Designing a minibinder for a Succinimonas type III secretion chaperone

How does a small protein grip a surface that is both acidic and greasy? The site on this type III secretion system chaperone from Succinimonas combines a helix rich in carboxylates with a hydrophobic patch beside an exposed strand. Covering it means displacing water without stranding charged groups.

The target: MLTLEKTNELLKAVGDQTLELDENNCCEIGLTDGDLIINVRFVPEDGRLLIAAVIGEIPDSSPMAALHLLGELMKANFMWDVTSGNTLSMADDTRIVLQSCYTDASEKPFSEFLLNYAESCEYLTAWYADLRNEVLQNFTEEEELNEDDVYVPDDDEEPEEYSLENAGADLKGQMLLA

The starting binder: SKEEIKARRAELFAQLRAYRAELKELWQQENPDRAAIAEVRAKIKSVMEQLKQLRQAAENPEDLLEDFYPANQN

In silico complex, binder last:
Amino acid sequence: MLTLEKTNELLKAVGDQTLELDENNCCEIGLTDGDLIINVRFVPEDGRLLIAAVIGEIPDSSPMAALHLLGELMKANFMWDVTSGNTLSMADDTRIVLQSCYTDASEKPFSEFLLNYAESCEYLTAWYADLRNEVLQNFTEEEELNEDDVYVPDDDEEPEEYSLENAGADLKGQMLLA
Amino acid sequence: SKEEIKARRAELFAQLRAYRAELKELWQQENPDRAAIAEVRAKIKSVMEQLKQLRQAAENPEDLLEDFYPANQN
């Protein structure tokens, strides 16, 4: 089981003594010359590190595209092969996150684990962005073919009101609620 | 060497990010060139294979260190 002290030793070794947990047992790690931000939370109750990074966002311009992309994300998790043992999930209503976990029972040193995780993040960011663009292109073409075919929804059905005002909540804050 | 492995890894990450940007530009075209997109996808797969080989070739965990730094120091 990892301790707070051991966790800070692991972080400092990776970041040349510049990384450590904050007062909430969290650490935000950047990768040089990139925009990747890796969020780490130490869970003292379990002696483990929770790892998360945003790799993309679900589009709000086409509900059909969003549905298709969610399906593809679920397929990508199958047997953890495409994700290199990590898990794709949705953090707030729109952000797609790659999640992982590290303990002292892990077979790899933390430096190797974190580098492999960062590589997976960079790949999946590219993979998802490409898929998202393809899906949006395909559903835009399909929608253009159908604009004169009027399906009028029943106007006495209202969708539930859903506020997205807090959708930009910090991923770190969501990790703390887990 | 450690410095050579780190420099090569950083170059591979930069290539990956450049290919991601290239894919974005290709998809922004009015009629996206699907053959060009497939070609860039293959280059991305090649970069990932090279990163895997570089990681497998390292003998010491210290040779795997990356330039990680504290992000968003409030």

The binder lays two helices against the target's helix and runs its tail along the strand. All structures and binding effects here are calculated, not observed. Every mutation is in the binder, and each mutant is built from and compared with the running best.

What do p.Arg9Tyr and p.Lys52Gln do, one in each helix? Prediction: the pair is advantageous and becomes the running best. Like the arginine, Tyr9 rests on the target's Leu115, but it also packs against and hydrogen-bonds to Glu119, a plausible use of a ring tipped with a hydroxyl. Gln52 only grazes the target, where lysine made no steady contact.

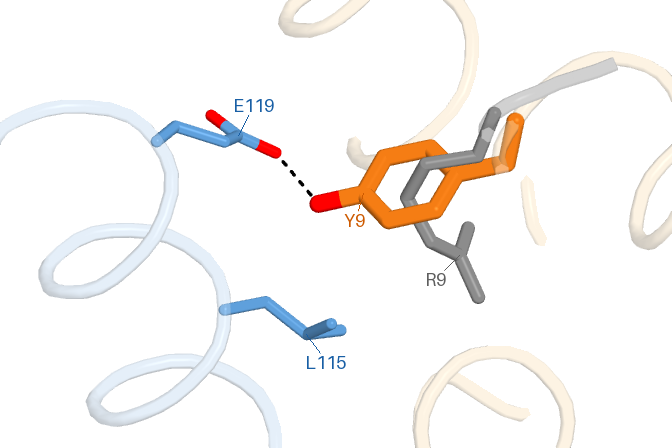
The p.Arg9Tyr site beside target Leu115 and Glu119, with old side chains gray, new ones orange and target residues blue in all close-ups. Here and below, any dashes link polar atoms that lie close in one sampled model; only those that persist from model to model count as bonds in the text.

What about p.Arg20Lys in the first helix with p.Tyr69Phe in the tail's strand? Prediction: binding is weaker. Lys20 preserves the salt bridge to target Glu122. Phe69 keeps the backbone hydrogen bond to target Gly30 but no longer packs against it. These modest changes do not single out a cause.

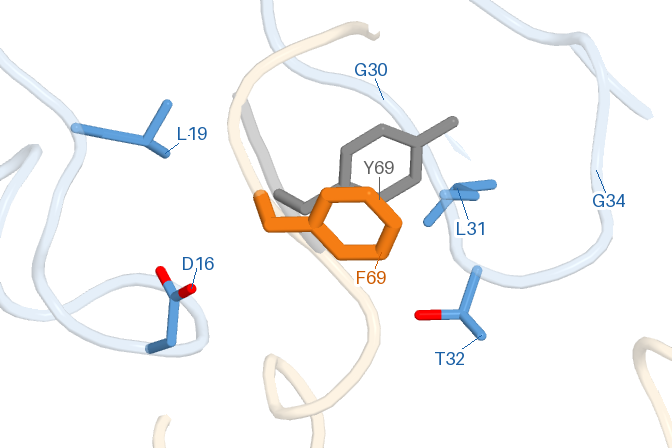
The p.Tyr69Phe site with target Gly30, Leu31 and Thr32.

How does p.Arg55Met in the second helix fare with p.Glu62Asn in the following loop? Prediction: very damaging, with no reliable bound arrangement. Arg55 forms salt bridges with target Glu112 and Glu119 and a hydrogen bond with Asn116, none of which methionine can reproduce. Glu62 hardly meets the target, so arginine is the likelier loss.

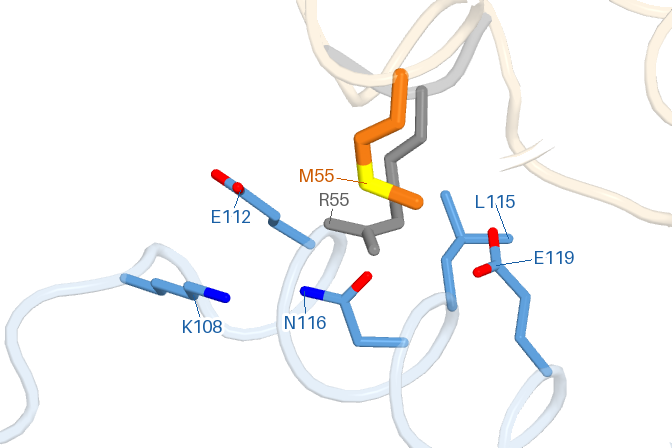
The p.Arg55Met site with target Glu112, Asn116 and Glu119.

And p.Phe13Tyr in the first helix with p.Ala71Arg in the tail? Prediction: strongly disfavored by the calculation. Tyr13 loses the phenylalanine's contacts with target Leu31 and Ala118, perhaps because a hydroxyl suits that nonpolar spot poorly. Arg71 retains the backbone bond to target Glu28 but leaves Ile37, gaining no salt bridge.

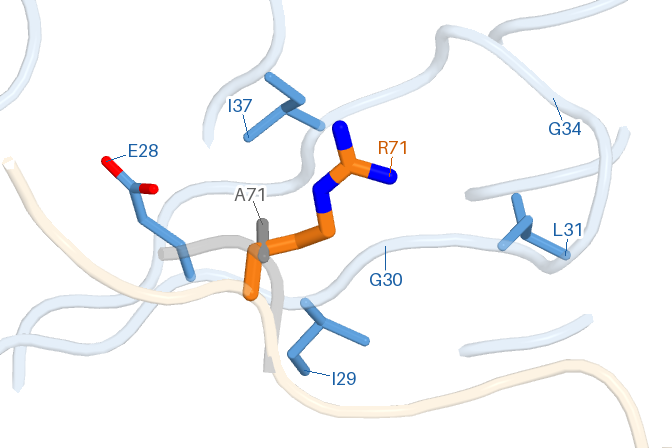
The p.Ala71Arg site with target Glu28, Gly30 and Ile37.

What follows from p.Leu51Asn in the second helix and p.Asp67His in the tail? Prediction: the pair is expected to hurt. His67 keeps the backbone hydrogen bonds to target Thr32, whereas Asn51 largely gives up leucine's packing on Glu119. Even a glutamate has a carbon stem that may benefit from nonpolar cover.

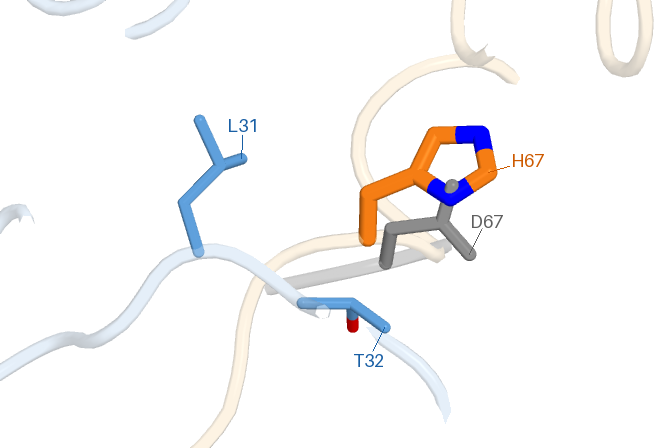
The p.Asp67His site with target Leu31 and Thr32.

What happens with p.Phe13Met and p.Arg17Asp, a helical turn apart? Prediction: a much weaker binder, which the calculation cannot place confidently. The ring that lay on target Leu31 and Ala118 is gone, and an acid replaces the salt-bridge partner of target Glu122, probably adding repulsion.

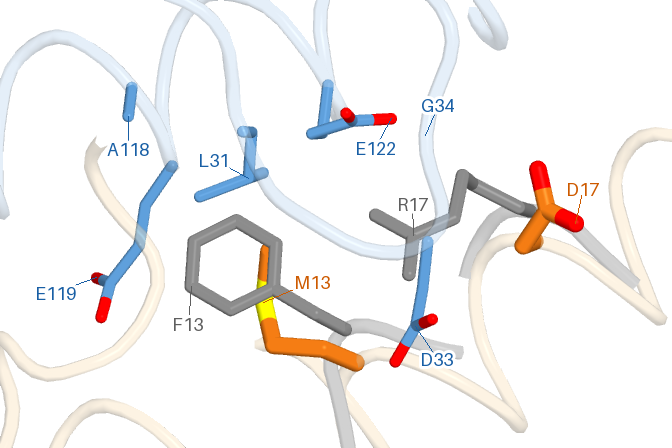
The p.Phe13Met and p.Arg17Asp sites with target Leu31, Ala118 and Glu122.

Suppose both helices swap a charge, through p.Arg17Glu and p.Arg55Glu? Prediction: severely damaging, and no dependable complex emerges. The arginines pair with target Glu122, Glu112 and Glu119, so glutamates would presumably face like charges at both places.

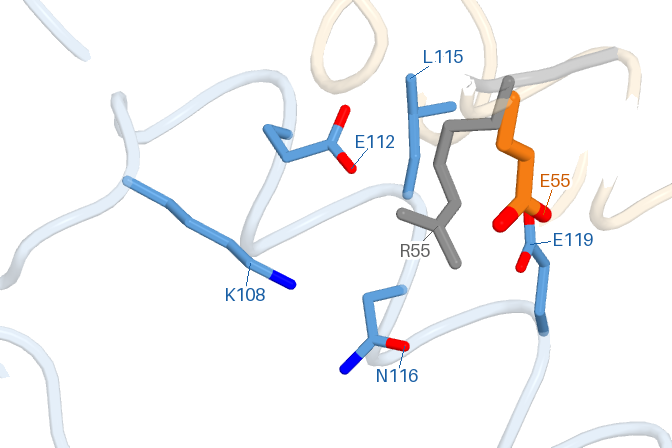
The p.Arg55Glu mutation laid onto the earlier pose, near target Glu112 and Glu119.

How about p.Phe13Arg with p.Phe68Ile in the tail's strand? Prediction: binding is far weaker. Arg13 forms a salt bridge to target Glu122 but abandons Leu31 and Ala118, while binder Arg20 loses its own bridge to that glutamate. Ile68 stays on target Val14, Ile29 and Leu31 and adds Leu19, but no longer reaches Leu114, Leu115 or Ala118. An extra charge apparently cannot offset these losses.

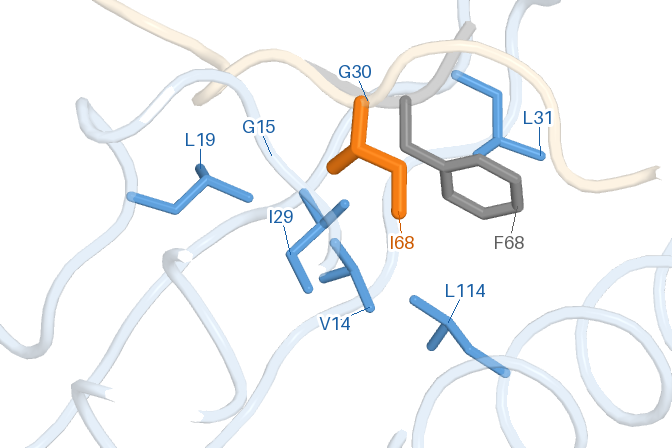
The p.Phe68Ile site with target Val14, Leu19, Ile29, Leu31 and Leu114.

What of the reversion p.Tyr9Arg with p.Leu65Val in the loop? Prediction: strongly disfavored. Arg9 forfeits the contacts with target Glu119. Leu65 lies on target Val14, Leu114 and Leu115, with a backbone bond to Gly15; valine, probably too short, only brushes Val14 and Ser111.

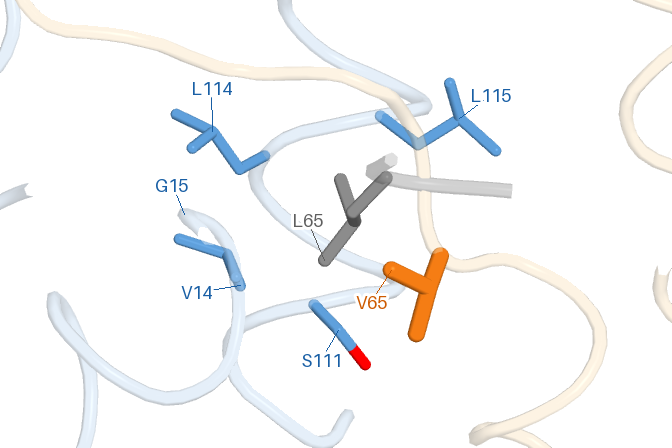
The p.Leu65Val site with target Val14, Gly15, Leu114 and Leu115.

And p.Tyr9Arg with p.Lys2Ser at the binder's tip? Prediction: a weaker binder. Neither residue at position 2 touches the target steadily, while Arg9 again holds Leu115 without Glu119. This suggests that tyrosine contributed to the first mutant's gain.

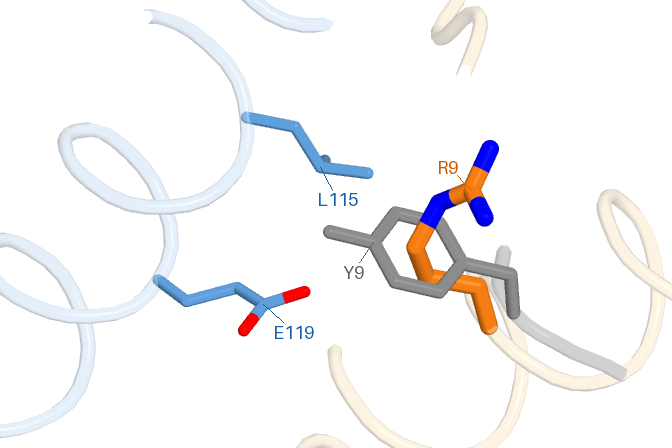
The p.Tyr9Arg site with target Leu115 and Glu119.

What if p.Tyr9Arg accompanies p.Lys24Arg, further along the same helix? Prediction: expected to hurt badly, leaving the binder's position uncertain. Tyrosine's bond to target Glu119 is removed again, but Lys24 merely skims target Pro159, so the contacts do not explain the size of the drop.

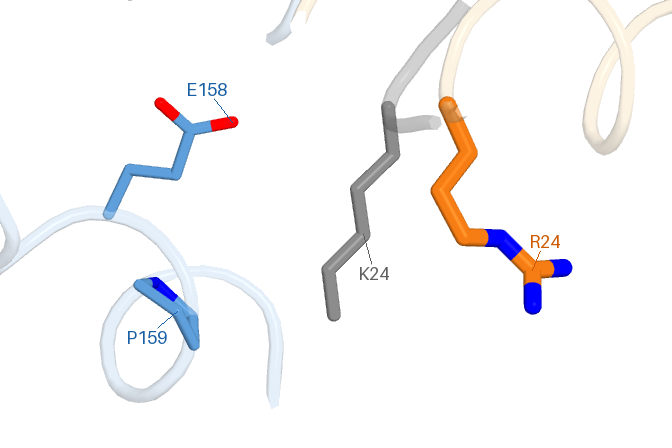
The p.Lys24Arg mutation laid onto the earlier pose, near target Glu158 and Pro159.

How do p.Arg55Asn and the loop mutation p.Pro61Asn perform? Prediction: highly damaging, with no convincing placement on the target. Asparagine lacks the charge and reach to bridge target Glu112 and Glu119. Pro61 makes only glancing contact, though replacing it may loosen the loop.

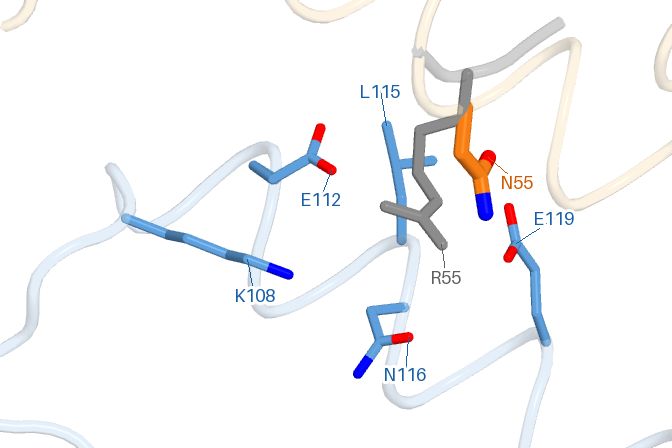
The p.Arg55Asn mutation laid onto the earlier pose, near target Glu112, Asn116 and Glu119.

What comes of p.Met48Phe in the second helix with p.Phe68Val? Prediction: binding is stronger, and this mutant becomes the running best. Phe48 covers target Glu119 and Tyr123 as methionine did, perhaps more snugly. Val68 keeps only target Val14, Ile29 and Leu31. Elsewhere, binder Leu16 and Ile44 gain packing and Gln52 hydrogen-bonds to target Ser84, although Asp67 loses its backbone bonds. Neither mutation can be credited alone, but position 68 evidently can do without a ring, which casts suspicion on p.Phe13Arg in the earlier pairing.

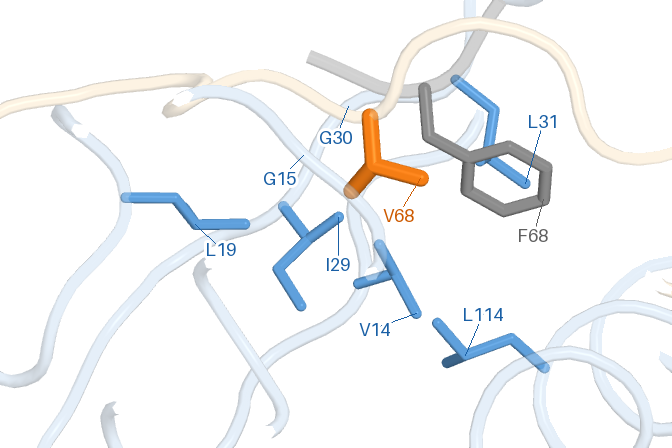
The p.Phe68Val site with target Val14, Ile29, Leu31 and Leu114.

What is the effect of p.Tyr9Phe with p.Tyr69Asp? Prediction: a far weaker binder. Phe9 keeps target Leu115 but loses Glu119, consistent with a role for the hydroxyl. Asp69 loses tyrosine's hydrogen bonds to the target backbone at Gly30 and Thr32, and the tail's packing on target Ile29 disappears too.

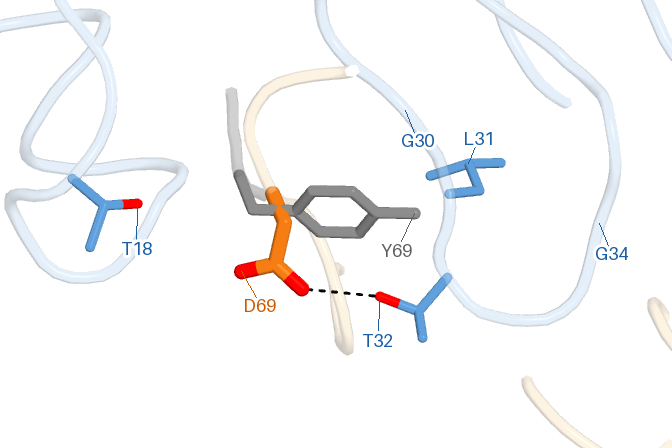
The p.Tyr69Asp site with target Gly30, Leu31 and Thr32.

And p.Tyr9Glu with p.Phe13Gln, neighbors on the first helix? Prediction: heavily disfavored, with no trustworthy bound structure. Both rings that covered the target's helix from Leu115 to Glu122 are removed, and the new acid would probably repel target Glu119.

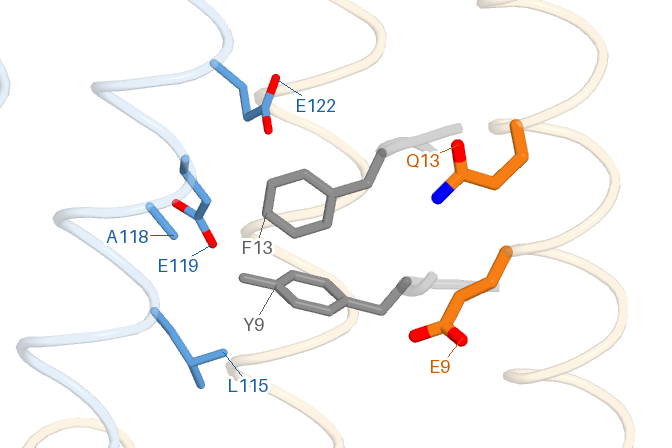
The p.Tyr9Glu and p.Phe13Gln mutations laid onto the earlier pose, near target Leu115, Ala118, Glu119 and Glu122.

The best design overall carries p.Arg9Tyr, p.Met48Phe, p.Lys52Gln and p.Phe68Val. It is expected to be a much stronger binder than the start, and its interface is modelled with confidence.

Its sequence: SKEEIKARYAELFAQLRAYRAELKELWQQENPDRAAIAEVRAKIKSVFEQLQQLRQAAENPEDLLEDVYPANQN

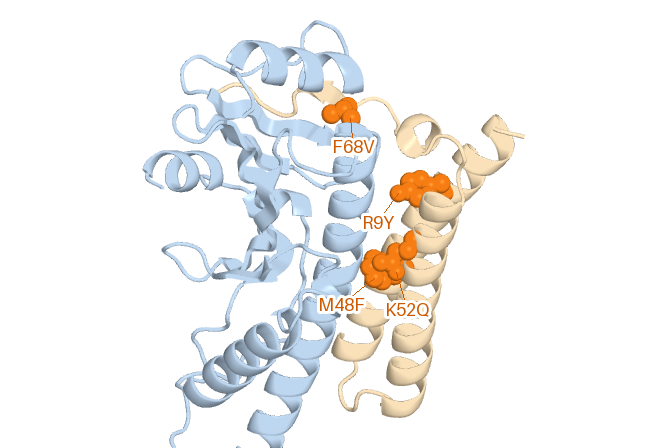
The final complex, with the target pale blue, the binder pale orange and side chains that differ from the start as orange spheres.

What does this target want? Mutations came in pairs, so individual preferences remain inferences. Against the target's helix, the predictions favor tyrosine at binder position 9 for packing and hydrogen bonding, phenylalanine at 13, and nonpolar cover from Phe48 and Leu51. They favor arginines at 17, 20 and 55, facing target Glu122, Glu112 and Glu119. Binder Trp27, Arg34 and Arg41 hold the far end of that helix, but are untested.

In the tail, the predictions favor leucine at 65, a hydrophobic residue at 68, where valine suffices, and Tyr69 and Ala71 pairing with the target's strand. They disfavor acids at binder positions 9, 17, 55 and 69, uncharged replacements for Arg55, and trading the rings at 9 or 13 for arginine, however acidic the surroundings look.